# Changes to a minibinder against a spore coat protein

The target is a spore coat protein from Alicyclobacillaceae.

Target sequence: MLEGCTMTPSEGHDVSIRGRKNIEVTGVSSVESFDVNQFSLITSGGPLAIRGTNLHMKHLDLEEGVVVIEGTLSSLDYTVDGKNSKKSLAKRLLR

Starting binder sequence: SKKLREMEEFKEFLMEEMQKLQMVGVSKKEMKLLKKKAKKEAKKILKELGDFDEEKAVKKVEEFMKKYENNKKFVGVFLQEMMVEISKLIKKAQ

Structure prediction before any mutation:
Amino acid sequence: MLEGCTMTPSEGHDVSIRGRKNIEVTGVSSVESFDVNQFSLITSGGPLAIRGTNLHMKHLDLEEGVVVIEGTLSSLDYTVDGKNSKKSLAKRLLR
Amino acid sequence: SKKLREMEEFKEFLMEEMQKLQMVGVSKKEMKLLKKKAKKEAKKILKELGDFDEEKAVKKVEEFMKKYENNKKFVGVFLQEMMVEISKLIKKAQ
Repeated sequence: MLEGCTMTPSEGHDVSIRGRKNIEVTGVSSVESFDVNQFSLITSGGPLAIRGTNLHMKHLDLEEGVVVIEGTLSSLDYTVDGKNSKKSLAKRLLR
Repeated sequence: SKKLREMEEFKEFLMEEMQKLQMVGVSKKEMKLLKKKAKKEAKKILKELGDFDEEKAVKKVEEFMKKYENNKKFVGVFLQEMMVEISKLIKKAQ
């Protein structure tokens, strides 16, 4: 019997990196785009861009919200969709 | 089991096709619409198979991809939804 869901009420989105080569991402709702240099994921923690070289999707389980990527990691960017934030700020500045 | 092994092989096929496709960006609004359509198509394919058969499943996916070859976004979302549906079947078979 697995009791993990009662153990950590603050998780939902995590990124685990092993040896800069294995990247496990949880809390994923969909994959927006991908190629060998970049994955763009929609996560409960926000839009996430994973950049690197020779990136391949090792595992995909969108029911559990898990994506495993193999390759050489260069960077991780939470690419906040600034459209809503920037639009709201821009409207204030234009006043 | 043989059935479980065939389902895992089909899953591998889907993963390979997704990597070949190298899907370009799909907006949140597009994704919501395409997921609804793609889920319907994915469920239809698996229902039409009845008893799971990897060779027939692969053929149906290839027919879908050829039919929509000019819409990489829809094909990409379809492959994602096929992954979801086959994963559900794999869980049931375990």

All structures and binding effects described here are computed predictions, not laboratory observations.

1. Taken as a set, E9K/M18F/Q80D appears to disfavor predicted binding. In the starting binder, M18 on helix 1 rests against target F34, M57 and L60, while Q80 on helix 4 hydrogen-bonds to the target's V31 backbone. Aspartate cannot donate such a bond, a possible cost, but the variant has no reliable pose to inspect.

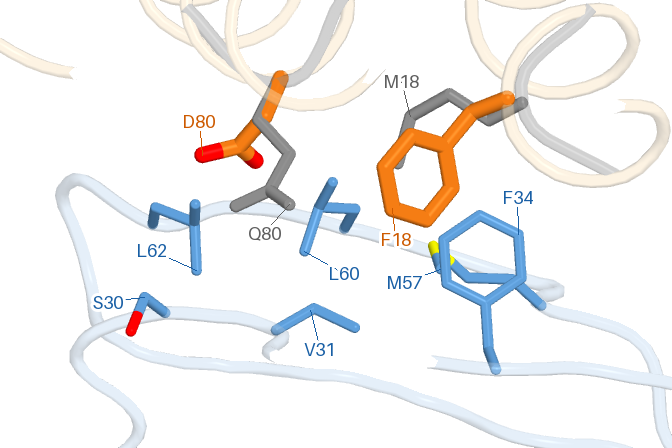
M18F and Q80D on the earlier pose near target V31, F34 and M57, with old side chains gray, new ones orange and target residues blue. Each close-up shows one of several predicted models, with close polar atoms joined by dashes; some don't hold up in repeat predictions, and the text doesn't count them.

2. Versus the current lead, still the starting binder, M15Y/M18V/M23E is predicted to bind more weakly. Three flexible helix 1 methionines go at once, including M15, which lies along target M57, K58 and H59. No dependable pose emerges, so lost nonpolar contact is only an inference.

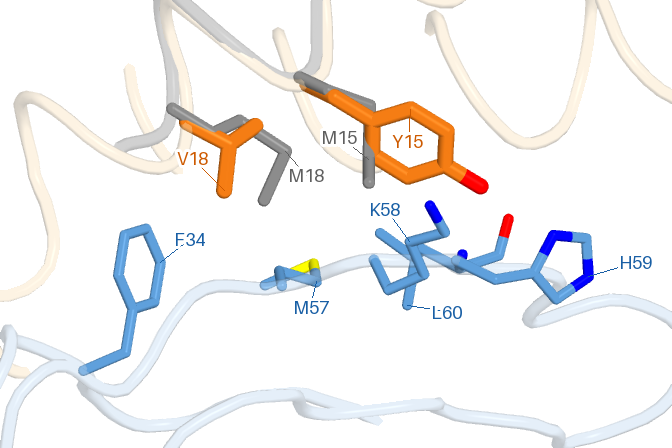
M15Y and M18V on the earlier pose, beside target F34 and M57 through L60.

3. With K11L/M18V/Q22T, affinity is expected to decrease. On helix 1, K11 grazes target H59 and L60, and Q22 meets target D35. The variant's placement is uncertain, but short, beta-branched valine and threonine may sacrifice both reach and helix stability.

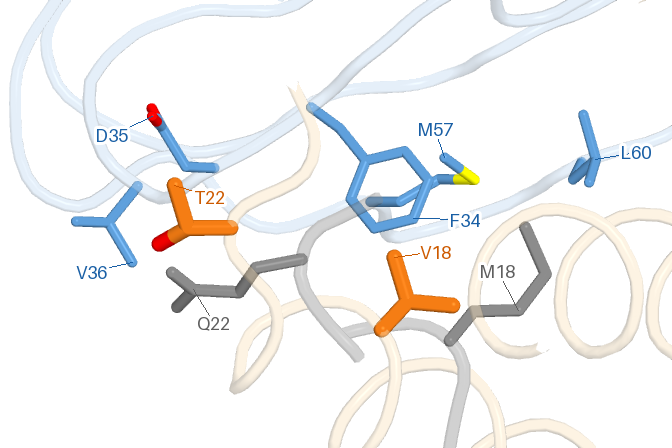
M18V and Q22T with target F34, D35 and M57.

4. The M23F/V24T/G25R design has lower predicted affinity than the current lead. These changes cluster where helix 1 becomes a loop and binder M23 pairs its backbone with target F34. Losing glycine's flexibility could distort the turn, though no trustworthy pose confirms this.

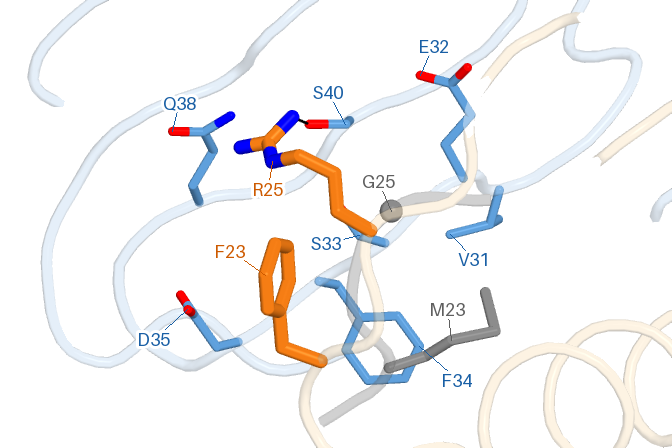
M23F and G25R with target E32, S33 and F34.

5. With the current lead as the baseline, V26I/K28Q leaves predicted affinity about level. Binder loop residue 26 loses its backbone hydrogen bond to target E32, and Q28 on helix 2 only brushes target E32, I42 and P47. The contacts show no clear compensation, and the changes are not kept.

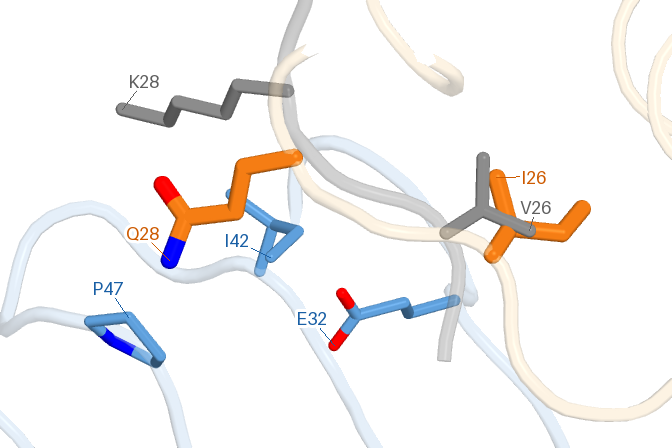
K28Q and V26I with target E32, I42 and P47.

6. The M18F/M23V/K91R variant is modelled as a weaker binder than the current lead. Binder M23 had leaned on target E32 and F34, and K91 on helix 4 had formed salt bridges with target E63 and E64. Arginine preserves that charge, but without a credible pose the cause remains open.

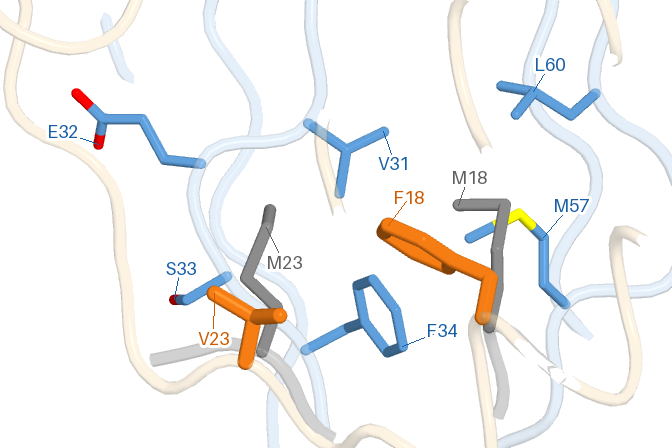
M23V and M18F on the earlier pose, near target E32, F34 and M57.

7. Taken together, M18F/M23D/K28F/M31L appears to favor predicted binding strongly, and this design becomes the current lead. In a shifted pose, binder F18 sits against target F34 and M57, nonpolar partners suited to an aromatic ring. On helix 2, glancing contacts become firm: F28 meets target E32, and L31 meets target E32 and F34. Binder residue 23 gives up target F34, while the unchanged Q22 leaves target D35 to hydrogen-bond with the backbone of target L55 and M57. No single change can take the credit, and M18F also occurs in two designs predicted to be weaker.

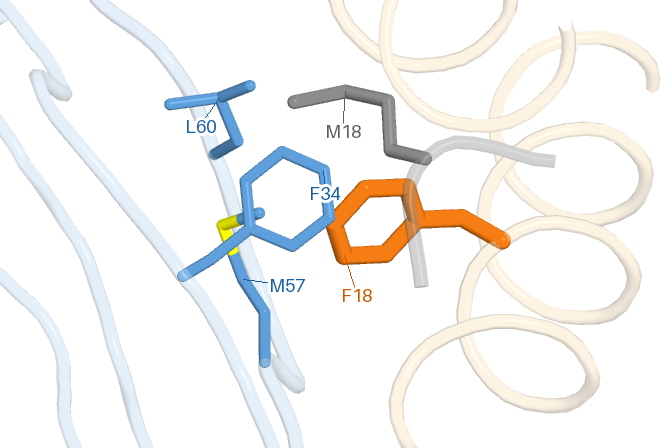
M18F with target F34, M57 and L60.

8. Versus the current lead, S27M/Q80D is predicted to be much the weaker binder. Loop residue S27 only skims the target, whereas binder Q80 lies against target V31 and F34. The variant cannot be placed reliably, but a charge beside those nonpolar residues may be costly, consistent with design 1.

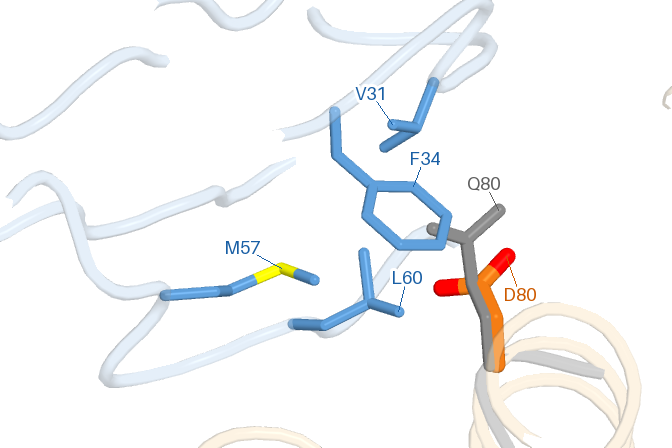
Q80D on the earlier pose, near target V31 and F34.

9. With K11P/F18Y/V84L, affinity is expected to fall sharply. The binder adopts another pose, in which residue 18 trades target F34 and M57 for L62, and L84 moves to target M57, H59 and L60. Proline may disrupt helix 1, and it cannot replace the hydrogen bond from K11 to the target's L60 backbone.

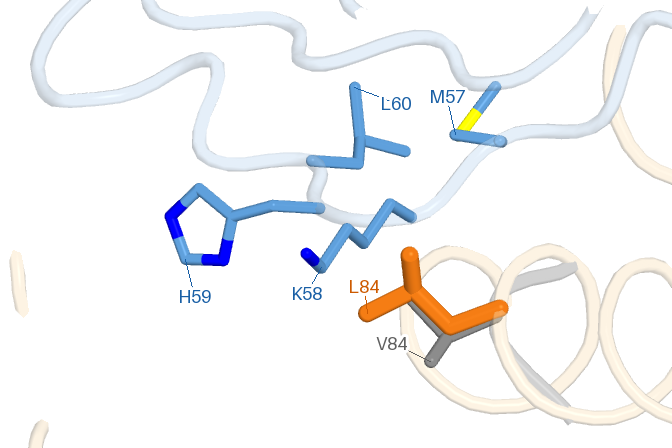
V84L near target M57 through L60, with the old binder laid onto the new pose.

10. The V26I/S27A/Q80N/V84T design has far lower computed affinity than the current lead. Binder V26 and Q80 both contact target F34 in the lead, and V84 touches target L62. No pose is convincing, though a shorter amide at 80 and a hydroxyl at 84 plausibly fit this nonpolar surface less well.

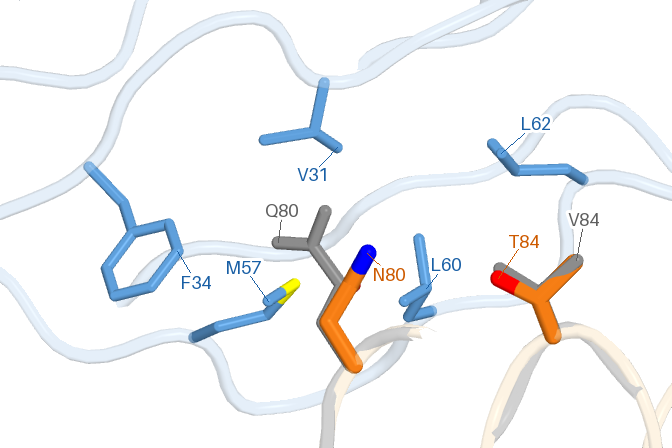
Q80N and V84T on the earlier pose, near target V31, F34 and L62.

11. With the current lead as the baseline, K35R/V84I raises predicted affinity, and both changes are carried forward. Where lysine on helix 2 made only light contact, R35 hydrogen-bonds to target S30 and the V31 backbone and forms a salt bridge with target E32. Its broad guanidinium group can serve several acceptors at once. Binder I84 keeps the contact with target L62 using a larger nonpolar side chain, so either change may contribute.

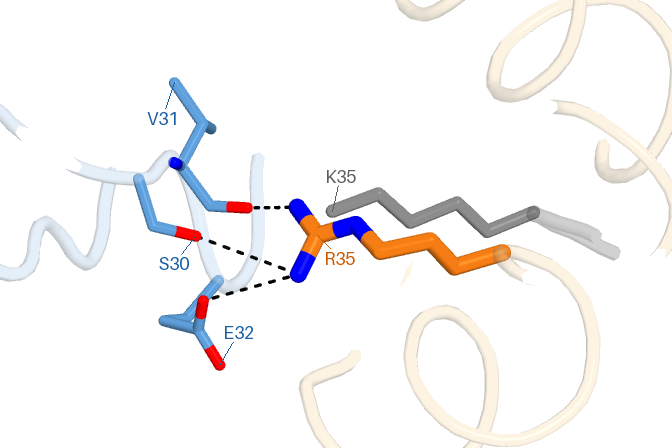
K35R with target S30, V31 and E32.

12. The M15L/V26T/K88R variant is predicted to be a far weaker binder than the current lead. As the pose shifts, binder L15 retains target M57 but loses K58 and H59, and T26 loses both the backbone bond and the nonpolar contact with target F34. A new salt bridge from R88 on helix 4 to target E63 apparently cannot compensate.

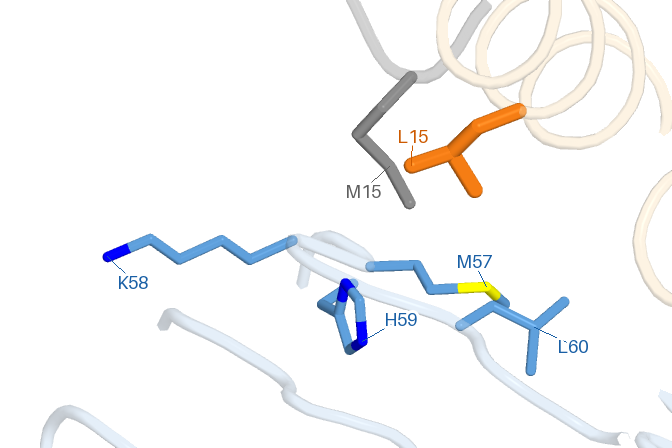
M15L with target M57 through L60.

13. Taken as a pair, Q22N/V26A appears to disfavor predicted binding heavily. The binder settles differently: N22 bonds to target H59 instead of the L55 and M57 backbone, and A26 leaves target F34. Shortening both side chains may release two anchors together.

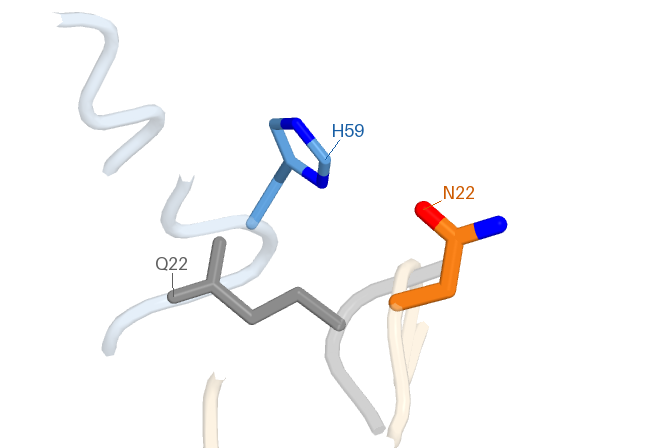
Q22N near target H59, with the old binder laid onto the new pose.

14. Versus the current lead, D23H/V77I/I84K is expected to bind far more weakly. Binder positions 23 and 77 lose only marginal contacts, while K84 brings a charge beside target L62, a likely mismatch. The pose shifts, and binder K11 loses its bond to the target's L60 backbone.

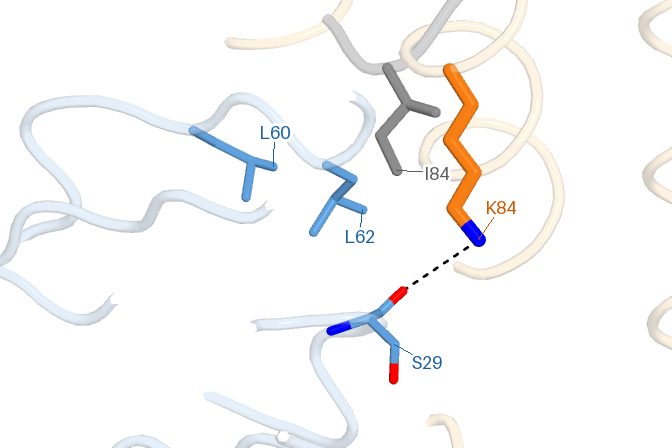
I84K with target S29, L60 and L62.

15. With Q19Y/G25V/L31Q, modelled affinity drops steeply. The changes remove the helix 1 amide that bonds to the target's M57 backbone, restrict the loop, and make a partner of target F34 polar. Any could matter, and no reliable pose distinguishes them.

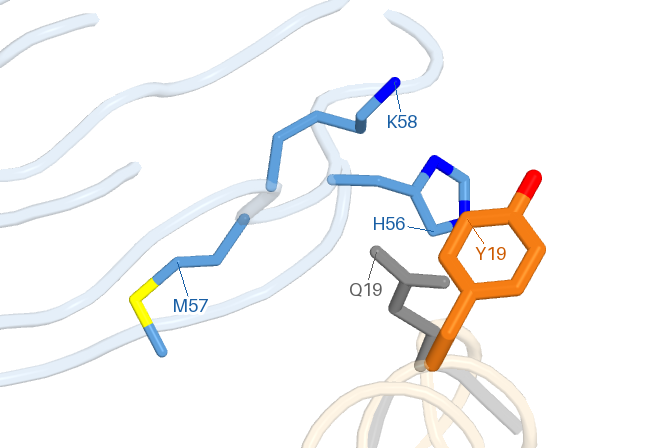
Q19Y on the earlier pose, near target H56, M57 and K58.

16. The F28E/L31M/M65K design has much lower predicted affinity than the current lead. Binder F28 had rested on target E32, A90 and L94, and glutamate there may be repelled by E32. In the different pose that results, binder E28 and M31 lie near target N54 and H56. Position 65, on helix 3, stays off the interface.

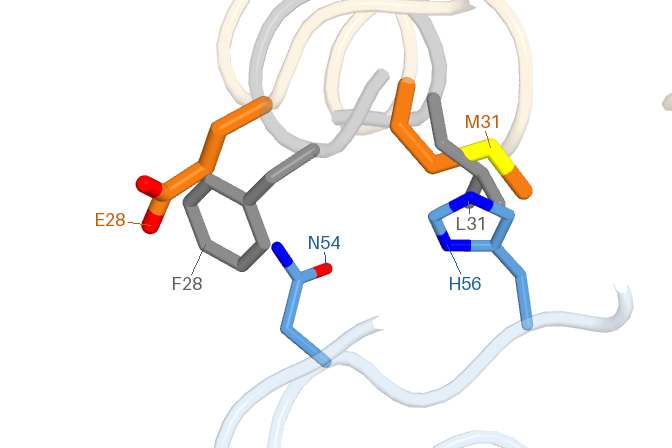
F28E and L31M near target N54 and H56, with the old binder laid onto the new pose.

17. With the current lead as the baseline, F28L/L31F/V77L greatly lowers computed affinity. All three binder positions, near target E32 or F34 in the lead, remain nonpolar, yet no secure pose is found. Side-chain shape may therefore matter as well as hydrophobicity.

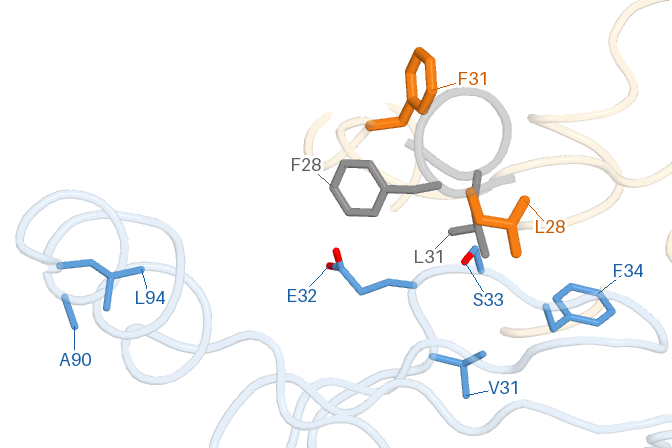
F28L and L31F with target E32, F34, A90 and L94.

18. The D23M/L31M/K39R variant is predicted to be a stronger binder than the current lead, and replaces it. Two starting methionines return: M23 grazes target V36 as aspartate did, and M31 preserves leucine's contacts with target E32 and F34. R39 on helix 2 has no lasting target partner, so the contacts do not explain the gain.

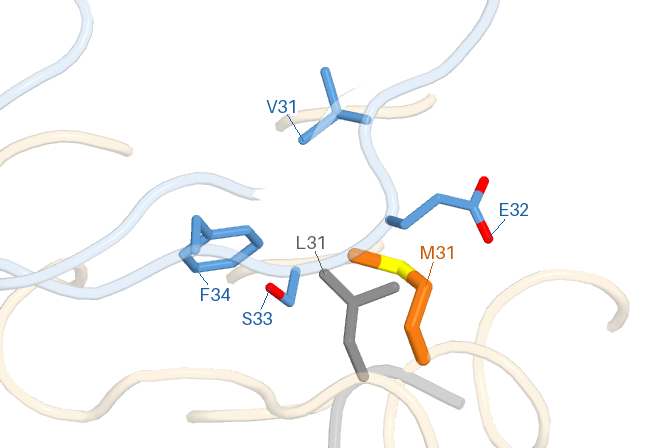
L31M with target V31 through F34.

19. Taken together, Q19I/G25F/S27T/K88H appears to disfavor predicted binding severely. Like tyrosine in design 15, isoleucine removes the amide that bonds to the target's M57 backbone, but again the loop glycine goes too. Histidine also offers less positive charge than lysine near target E63. The pose is unresolved, leaving these explanations tentative.

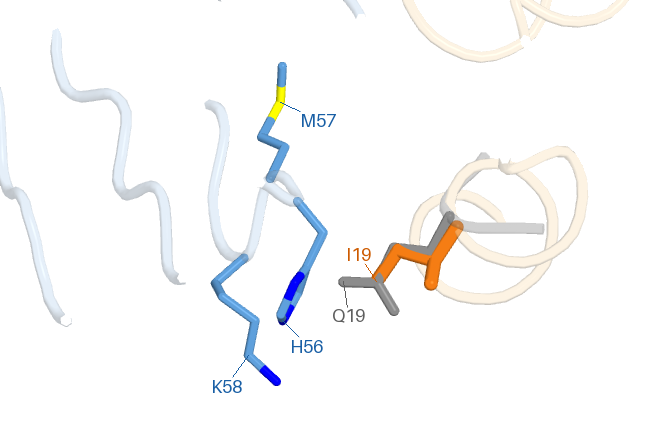
Q19I on the earlier pose, near target H56, M57 and K58.

Design 18 is the best overall and is predicted to bind far better than the start. Its net changes are M18F/K28F/K35R/K39R/V84I.

Final binder sequence: SKKLREMEEFKEFLMEEFQKLQMVGVSFKEMKLLRKKARKEAKKILKELGDFDEEKAVKKVEEFMKKYENNKKFVGVFLQEMMIEISKLIKKAQ

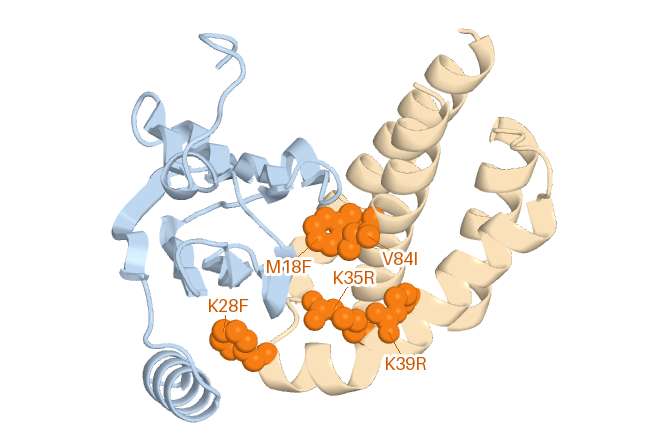
The final complex, with the target pale blue, the binder pale orange and side chains that differ from the start as orange spheres.

The predictions favor a binder that covers the target's nonpolar F34, M57, L60 and L62. Binder F18 supplies an aromatic ring, M15 and M83 flexible chains, and V26 and I84 branched ones, with methionine or leucine at 31 and a neutral glutamine at 80. They also favor hydrogen bonds to the target's backbone, from the long polar side chains of binder K11, Q19, Q22 and R35 and from the main chain of V26. At the acidic sites, target E32 pairs with binder R35 and lies against F28, while target E63 and E64 meet binder lysines at 88 and 91.

The predictions argue against acid at binder positions 28 and 80, polar or charged residues at 84, shorter side chains at 22, proline within helix 1, and replacing Q19 or G25. Because every design combines changes, each of these cautions is an inference.